# Minibinder variants against a DUF1993 protein

The target is a DUF1993 domain-containing protein from Gammaproteobacteria.

Target sequence: MTISLYDVTVPVFIRSLTNLASLLRKAGYQAALKGYPAALLLQSRLYPDMYELSLQVQRAADIARETIELYSGKNSVSFVEEVVSIEQHIAYVNHNISYLLTVAPRQFEGVLEQSFTLPPQHDERYTSLGYALFYALPNFYFHITTAYNILRHNGVEIGKQDYLGLNLYRNQGFQDAGSGI

Starting binder: SLSDDEEFHEEVVRLALAIAMRMLRRYGPSGPSDEEVREMALELLGDLVEEFYEQAEEAKRKGEDPKEYVREILA

Structure prediction before any mutation:
């Protein structure tokens, strides 16, 4: 049995986006508990020329969806709501998870023999595997991690275990690591 | 219209829920109870049903069996 391009992309995107939705729910809950608008978190950024949390979330979801649209040839249903509130951001992430759940491994048949020329690197050619390893996955993780860091920097009570999706529902297999780990 | 077929609608909803539960249990956060996985799947169900209907309608426009196409996603 060989590892397919599906095996290293679709499950990874599903897991990480599910974790991102959970981070956003925790952020919304904490904003409500502390009596400030969640919009302040959504507008926060680590530095003036970096994307705010809102765009970090949307970029992560978009990268996952667009990568799998490219590989599978299957387009998602458009998201028709505005993406302004934290609840709308969670809905946007969930919409993209739902698309990924409809993509079957057989829809990746032949994808490893393909190569792409993609903007903004107009004349640069990517193999399907090269695109995943050197562009799509690193870019996806960049935005997920930046979203986590914006939330953490603003005092949302999350830790690495929340980012990884570990120990959330487990019995004694793994321990809750707390915020420092 | 495929949406007028009550039997097919029930099948699409059942398949959508089954896929969501299977994939979330397999690839989602570690450790959720069966009830927690079901709750996660239910949050996604509306969007997922829309995705399945769009795919079934596209298969029908191409002259393919829309019910068989949707079932193949599970295989």
């Amino acid at each position: 049995m060989t590892i397919s391009l599906y095996d290293v992309t679709v499950p990874v995107f599903i897991r990480s986006l599910t974790n991102l939705a959970s981070l956003l729910r925790k952020a919304g809950y904490q904003a409500a508990l502390k009596g400030y608008p969640a919009a302040l978190l959504l507008q926060s950024r680590l530095y003036p020329d970096m994307y705010e949390l809102s765009l970090q979330v949307q970029r992560a979801a978009d990268i996952a969806r667009e990568t799998i649209e490219l590989y599978s040839g299957k387009n998602s249903v458009s998201f028709v709501e505005e993406v302004v509130s934290i609840e709308q951001h969670i809905a946007y992430v969930n919409h993209n998870i739902s698309y990924l759940l409809t993509v079957a491994p057989r829809q990746f048949e032949g994808v490893l023999e393909q190569s792409f020329t993609l903007p903004p690197q107009h004349d640069e050619r990517y193999t399907s595997l090269g695109y995943a390893l050197f562009y799509a996955l690193p870019n996806f993780y960049f935005h997920i991690t930046t979203a986590y860091n914006i939330l953490r920097h603003n005092g949302v009570e999350i830790g690495k275990q929340d980012y990884l999706g570990l120990n959330l529902y487990r019995n004694q297999g793994f321990q809750d690591a707390g915020s420092g780990i | 219209s495929l949406s007028d077929d009550e039997e097919f609608h029930e099948e699409v909803v059942r398949l959508a829920l089954a896929i969501a539960m299977r994939m979330l249990r397999r690839y989602g956060p570690s450790g959720p109870s069966d009830e927690e996985v079901r709750e996660m799947a239910l949050e996604l169900l509306g969007d997922l049903v829309e995705e399945f209907y769009e795919q079934a309608e596209e298969a029908k426009r191409k002259g393919e069996d829309p019910k068989e196409y949707v079932r193949e996603i599970l295989a």

All structures and binding outcomes here are computer predictions, not measurements.

## Variant 1

Is changing the binder's P to Y at position 32 harmful or helpful to the complex?

Prediction: Very helpful, and the edit is carried forward. In this binder loop, P32 rests against target Y169, whereas Y32 lies against target R170. Binder E36 also gains a salt bridge to R170, and the backbone of binder Y27 a hydrogen bond to target R15. Replacing the rigid proline may let the whole loop settle more favorably.

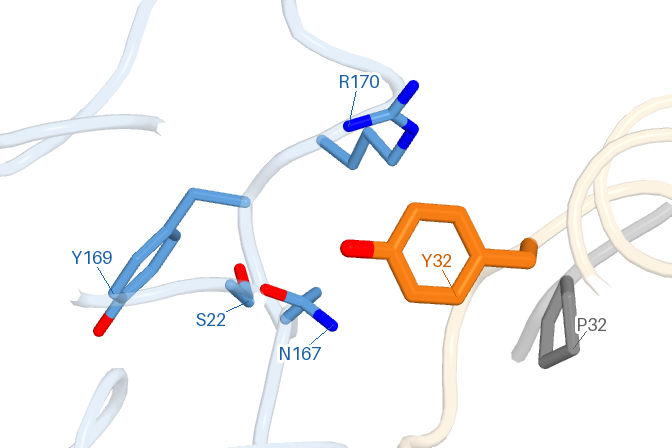
P to Y at position 32, with the old side chain gray, the new one orange, and target S22, N167, Y169 and R170 blue. The close-ups each come from a single predicted structure, whose polar contacts are dashed; the text goes by what most predictions agree on, which may be fewer bonds.

## Variant 2

Is the interaction likely to be reinforced by E to I at position 51?

Prediction: No, it is likely to be severely undermined. In binder helix 2, E51 touches target S76, V77, Y99 and T102 and hydrogen-bonds to the V77 backbone. I51 instead meets target N94, I97 and S98, with the binder docked differently. In this design, the glutamate may help hold the binder in position.

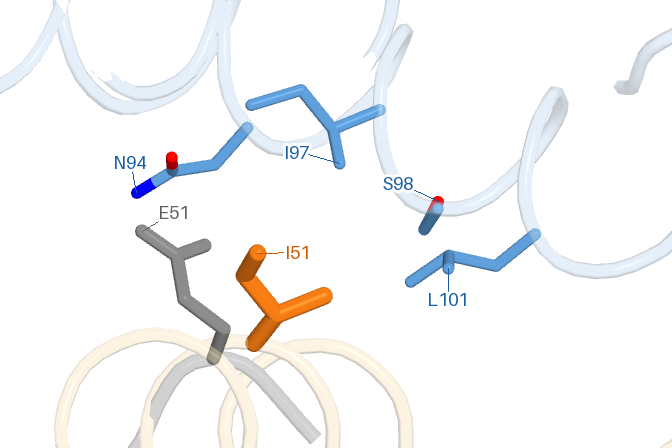
E to I at position 51 near target N94, I97, S98 and L101, with the old binder overlaid on the new pose.

## Variant 3

Would you keep or drop the variant with I to H at position 19?

Prediction: Keep it; modelled binding improves greatly, making this the best design so far. I19, in binder helix 1, only grazes target L101. Histidine sits against L101 and hydrogen-bonds to its backbone, which isoleucine's side chain cannot do. That bond plausibly explains the gain, even though binder E51 loses contact with target T102.

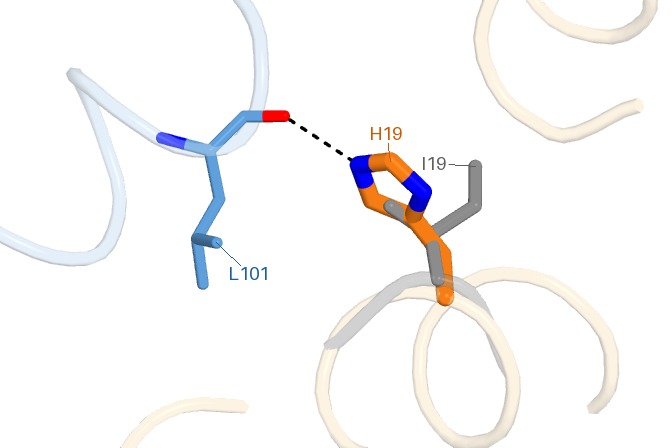
I to H at position 19, beside target L101.

## Variant 4

What happens to affinity when S to D at position 30 is introduced into the binder?

Prediction: Computed affinity holds about steady, so S30 stays. Either loop residue bonds backbone to backbone with target G165. Aspartate gives up serine's side-chain hydrogen bond to G165 for a salt bridge with target R15 and contact with L166, apparently an even trade.

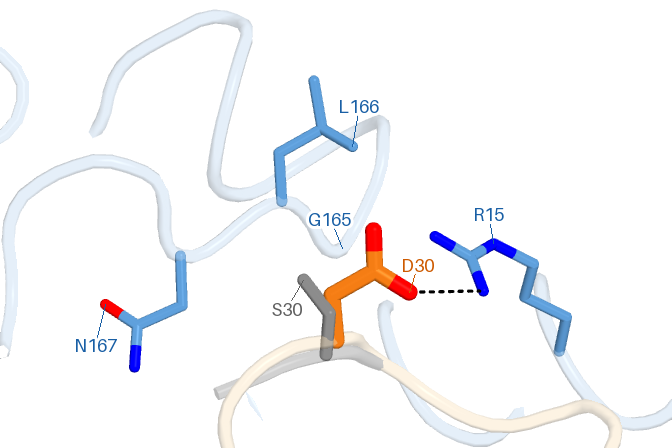
S to D at position 30, with target R15, G165, L166 and N167.

## Variant 5

I'm deciding whether to order the variant with E to R at position 43. Does it bind better or worse than the best design so far?

Prediction: Neither; expected binding is about the same, and E43 stays. This helix 2 glutamate forms a salt bridge with target R25. Arginine lies against R25, bringing like charges together. The lack of a penalty suggests that the bridge contributes little.

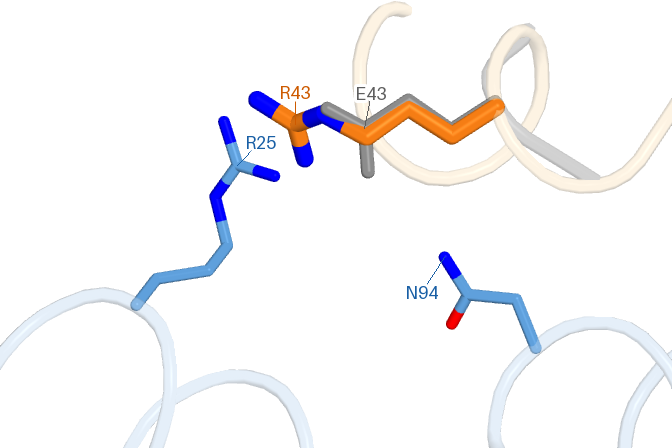
E to R at position 43, with target R25 and N94.

## Variant 6

Is binding worse or better with Y to E at position 69?

Prediction: Worse in the model, so Y69 stays. From binder helix 3, the tyrosine leans on target K74 and hydrogen-bonds to Q107. Glutamate instead pairs with target R106, while binder I73 gains contact with target T102. These additions seem not to make up for the ring's reach and packing.

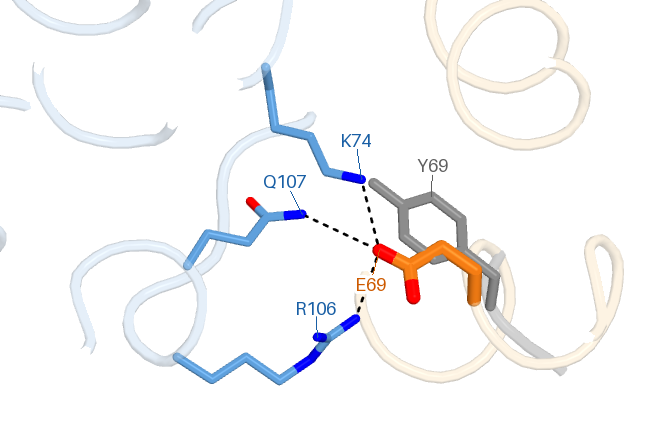
Y to E at position 69, with target K74, R106 and Q107.

## Variant 7

Are E to I at position 51 and F to L at position 52, made together, harmful or helpful to the complex?

Prediction: Helpful, and both helix 2 edits are carried forward. I51 loses glutamate's contact with target S76 and its hydrogen bond to V77, but nestles among target V77, H95, S98, Y99 and T102. L52 touches T102, as F52 does. Binder Q55 gains a hydrogen bond to the target N75 backbone and binder I73 reaches T102, while binder L48 and E50 ease away from target S98 and V77, respectively.

The same isoleucine fares badly in variant 2. A smaller neighbor may let it fit this partly nonpolar patch, but binder H19 has also arrived since then, so no single edit earns the credit.

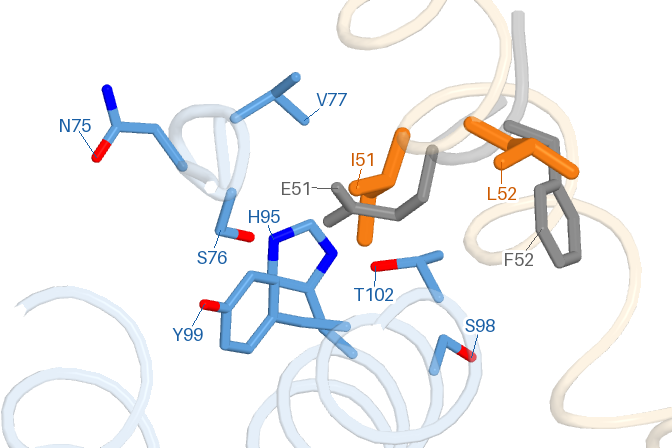
E to I at position 51 and F to L at position 52, with target residues including V77, H95, S98, Y99 and T102.

## Variant 8

Is the interaction likely to be reinforced by E to I at position 43?

Prediction: No, it is likely left as is, and E43 remains. Isoleucine loses the salt bridge to target R25 and only brushes target N94. With negative, positive and nonpolar side chains faring alike, charge here appears unimportant.

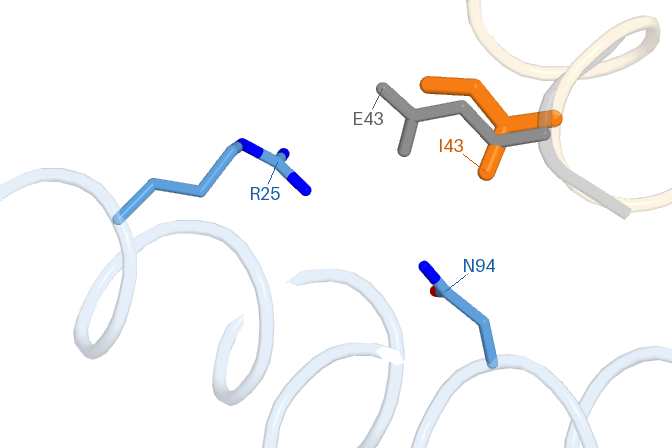
E to I at position 43, with target R25 and N94.

## Variant 9

With binder I51 and L52 now in place, would you keep or drop S to D at position 30?

Prediction: Either way; modelled binding hardly shifts, and S30 stays. Aspartate again gains the salt bridge to target R15 and contact with L166, preserving the bond between backbones at G165. Serine's side-chain bond to G165 and its backbone bond to target N167 disappear, so gains and losses again seem to cancel.

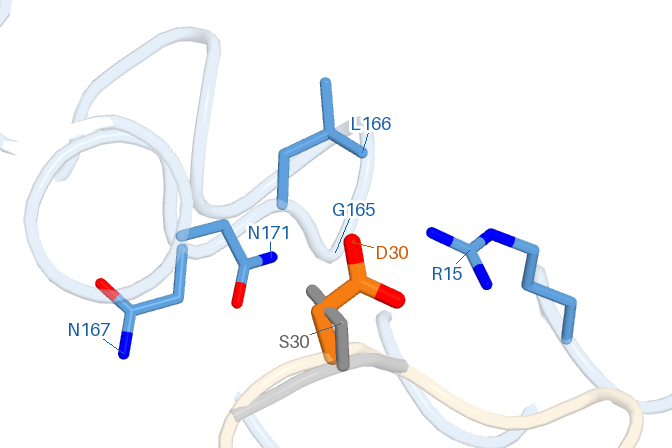
S to D at position 30, with target R15, G165, L166, N167 and N171.

## Variant 10

What happens to affinity when G to D at position 31 is introduced?

Prediction: Computed affinity stays roughly level, and G31 is retained. This loop glycine's backbone hydrogen-bonds to target R170, whereas aspartate rests on target N167. Binder S30 loses its side-chain bond to target G165 and backbone bond to N167, and binder E36 its bridge to R170. Binder M40 gains contact with target T18, but the contacts do not clearly explain why the losses cost so little.

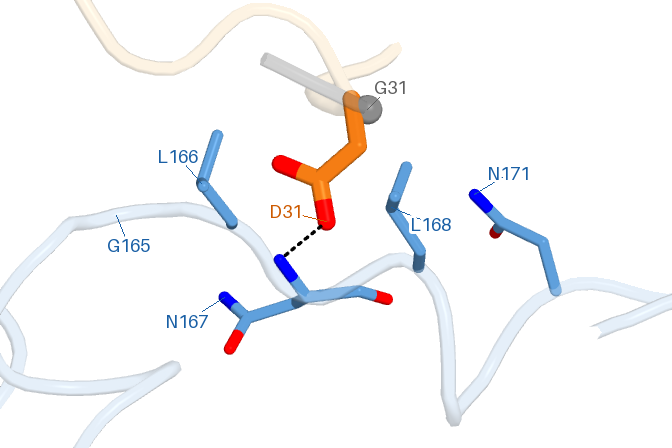
G to D at position 31, with target G165, L166, N167, L168 and N171.

## Variant 11

I'm considering ordering the variant with L to D at position 44. Does it bind better or worse than the best design so far?

Prediction: Far worse; expected binding drops sharply. L44, in binder helix 2, presses against target N94 and I97, and its backbone hydrogen-bonds to S98. With aspartate, the binder cannot be placed reliably, so its contacts are unknown. Burying a charge where leucine supplies nonpolar packing is a likely cause.

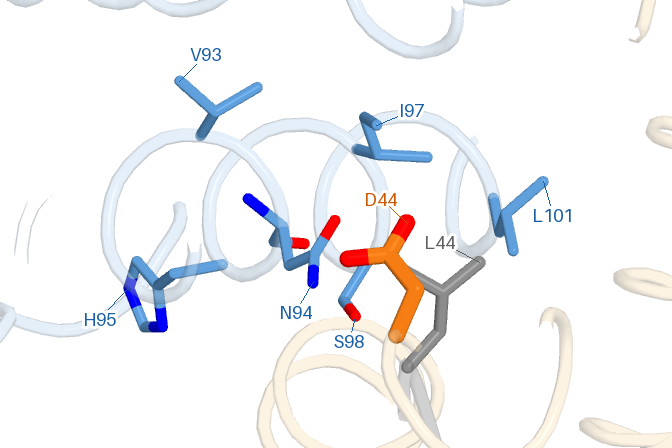
L to D at position 44, with the variant overlaid on the earlier design's pose near target N94, I97, S98 and L101.

## Variant 12

Is binding worse or better with L to F at position 24 plus E to D at position 50?

Prediction: Neither; modelled binding is essentially unchanged, and neither edit is kept. In binder helix 1, L24 skims target T18, while the larger F24 packs against T18 and I97. In helix 2, E50 grazes target V77, and the shorter D50 makes no lasting contact. Both edits may be neutral, or their effects may offset.

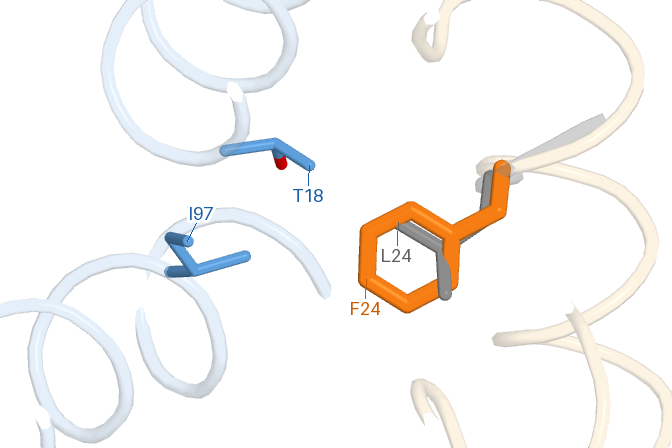
L to F at position 24, with target T18 and I97.

## Variant 13

Is L to Q at position 24 harmful or helpful to the complex?

Prediction: Very harmful, so L24 stays. Both residues only skim target T18, so direct contact does not explain the drop. Binder Y69 gains a hydrogen bond to target K74, but the backbones of binder Y27 and S30 lose their bonds to target R15 and N167, and binder E36 loses its bridge to target R170. A hydrophobic residue here may support the neighboring loop, consistent with phenylalanine being tolerated in variant 12.

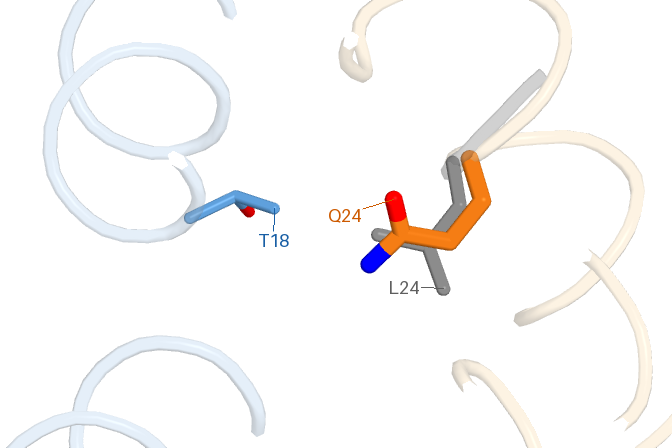
L to Q at position 24, beside target T18.

## Variant 14

Is the interaction likely to be reinforced by D to N at position 47?

Prediction: No, it is likely to stay much the same, and D47 remains. This helix 2 aspartate touches and hydrogen-bonds to target H95. Asparagine keeps the contact without the bond, and binder I51 loses touch with H95. Close engagement of that histidine appears dispensable.

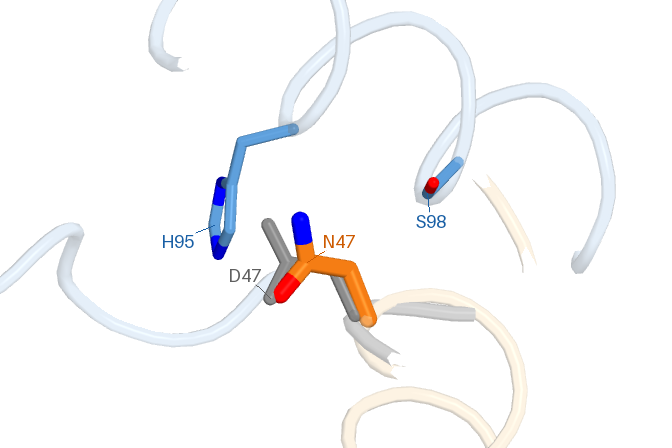
D to N at position 47, with target H95 and S98.

## Variant 15

Would you keep or drop the variant with L to Y at position 48?

Prediction: Either way; expected binding barely moves, so L48 stays. In helix 2, leucine contacts target L101, while tyrosine also covers S98 and T102. Binder L44 gains contact with L101, but binder H19 loses its hydrogen bond to the L101 backbone, perhaps cancelling the added packing.

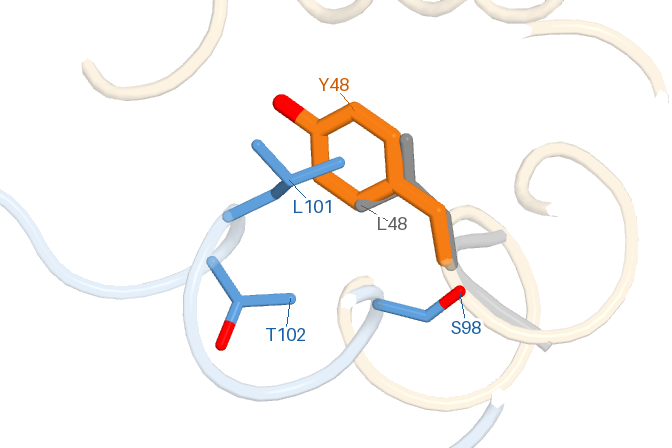
L to Y at position 48, with target S98, L101 and T102.

## Variant 16

What happens to affinity when E to V at position 36 is introduced?

Prediction: Computed affinity holds about steady, and E36 is retained. This helix 2 glutamate forms a salt bridge with target R170, whereas valine has no consistent target contact. The bridge seems to add little, so it is probably not the main source of the gain in variant 1.

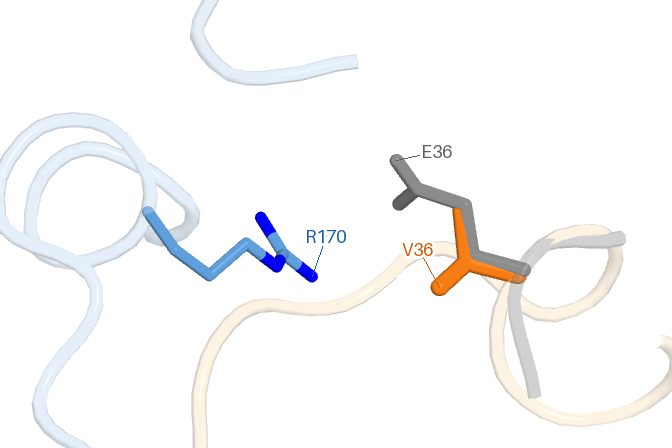
E to V at position 36, beside target R170.

## Variant 17

Suppose I order the variant with E to D at position 72. Does it bind better or worse than the best design so far?

Prediction: Neither; modelled binding is about the same, and E72 stays. From binder helix 3, either acid forms a salt bridge with target R106, whose flexible side chain probably accommodates the shorter partner.

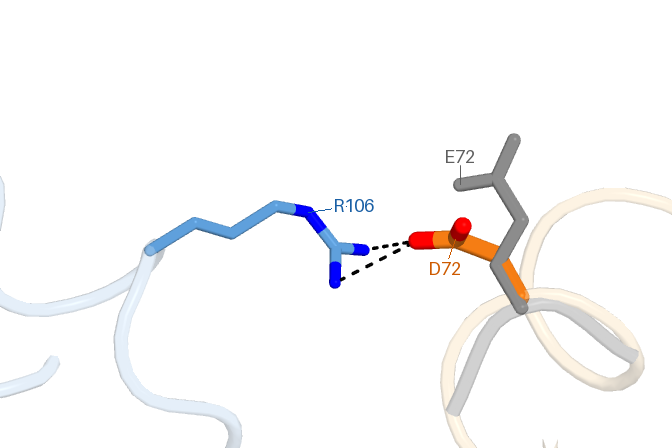
E to D at position 72, beside target R106.

## The overall best design and what the target wants

Variant 7 is the overall best, with a confidently modelled interface and far better predicted binding than the start. It carries I to H at position 19, P to Y at position 32, E to I at position 51 and F to L at position 52.

Final binder: SLSDDEEFHEEVVRLALAHAMRMLRRYGPSGYSDEEVREMALELLGDLVEILYEQAEEAKRKGEDPKEYVREILA

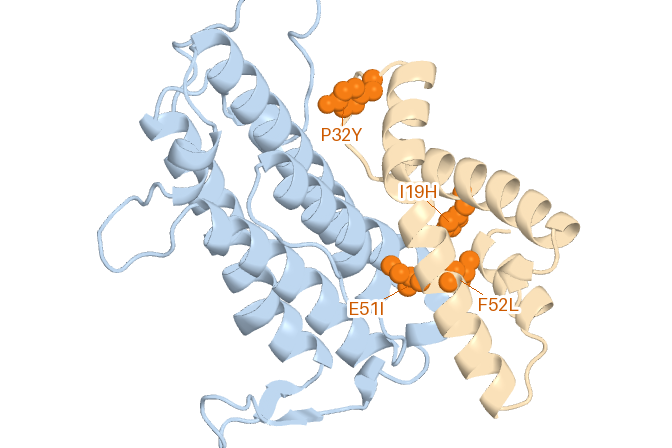
The final complex, with the target pale blue, the binder pale orange and side chains that differ from the start as orange spheres.

The predictions favor a hydrophobic face on binder helix 2 against the target helix running through N94 to T102: leucine at position 44, leucine or tyrosine at 48, and I51 together with L52. Around it, they favor rings that can hydrogen-bond, with binder H19 reaching the target L101 backbone and binder Y69 reaching target Q107. In the binder loop, they prefer tyrosine to proline at position 32, against target R170, with a hydrophobic residue nearby at 24.

The predictions disfavor aspartate at binder position 44, glutamine at 24, glutamate at 69, and I51 in a binder that still has I19 and F52. They are largely indifferent to the edits tried at 30, 31, 36, 43, 47 and 72. On this target, they reward snug packing and well-placed hydrogen bonds more than added salt bridges.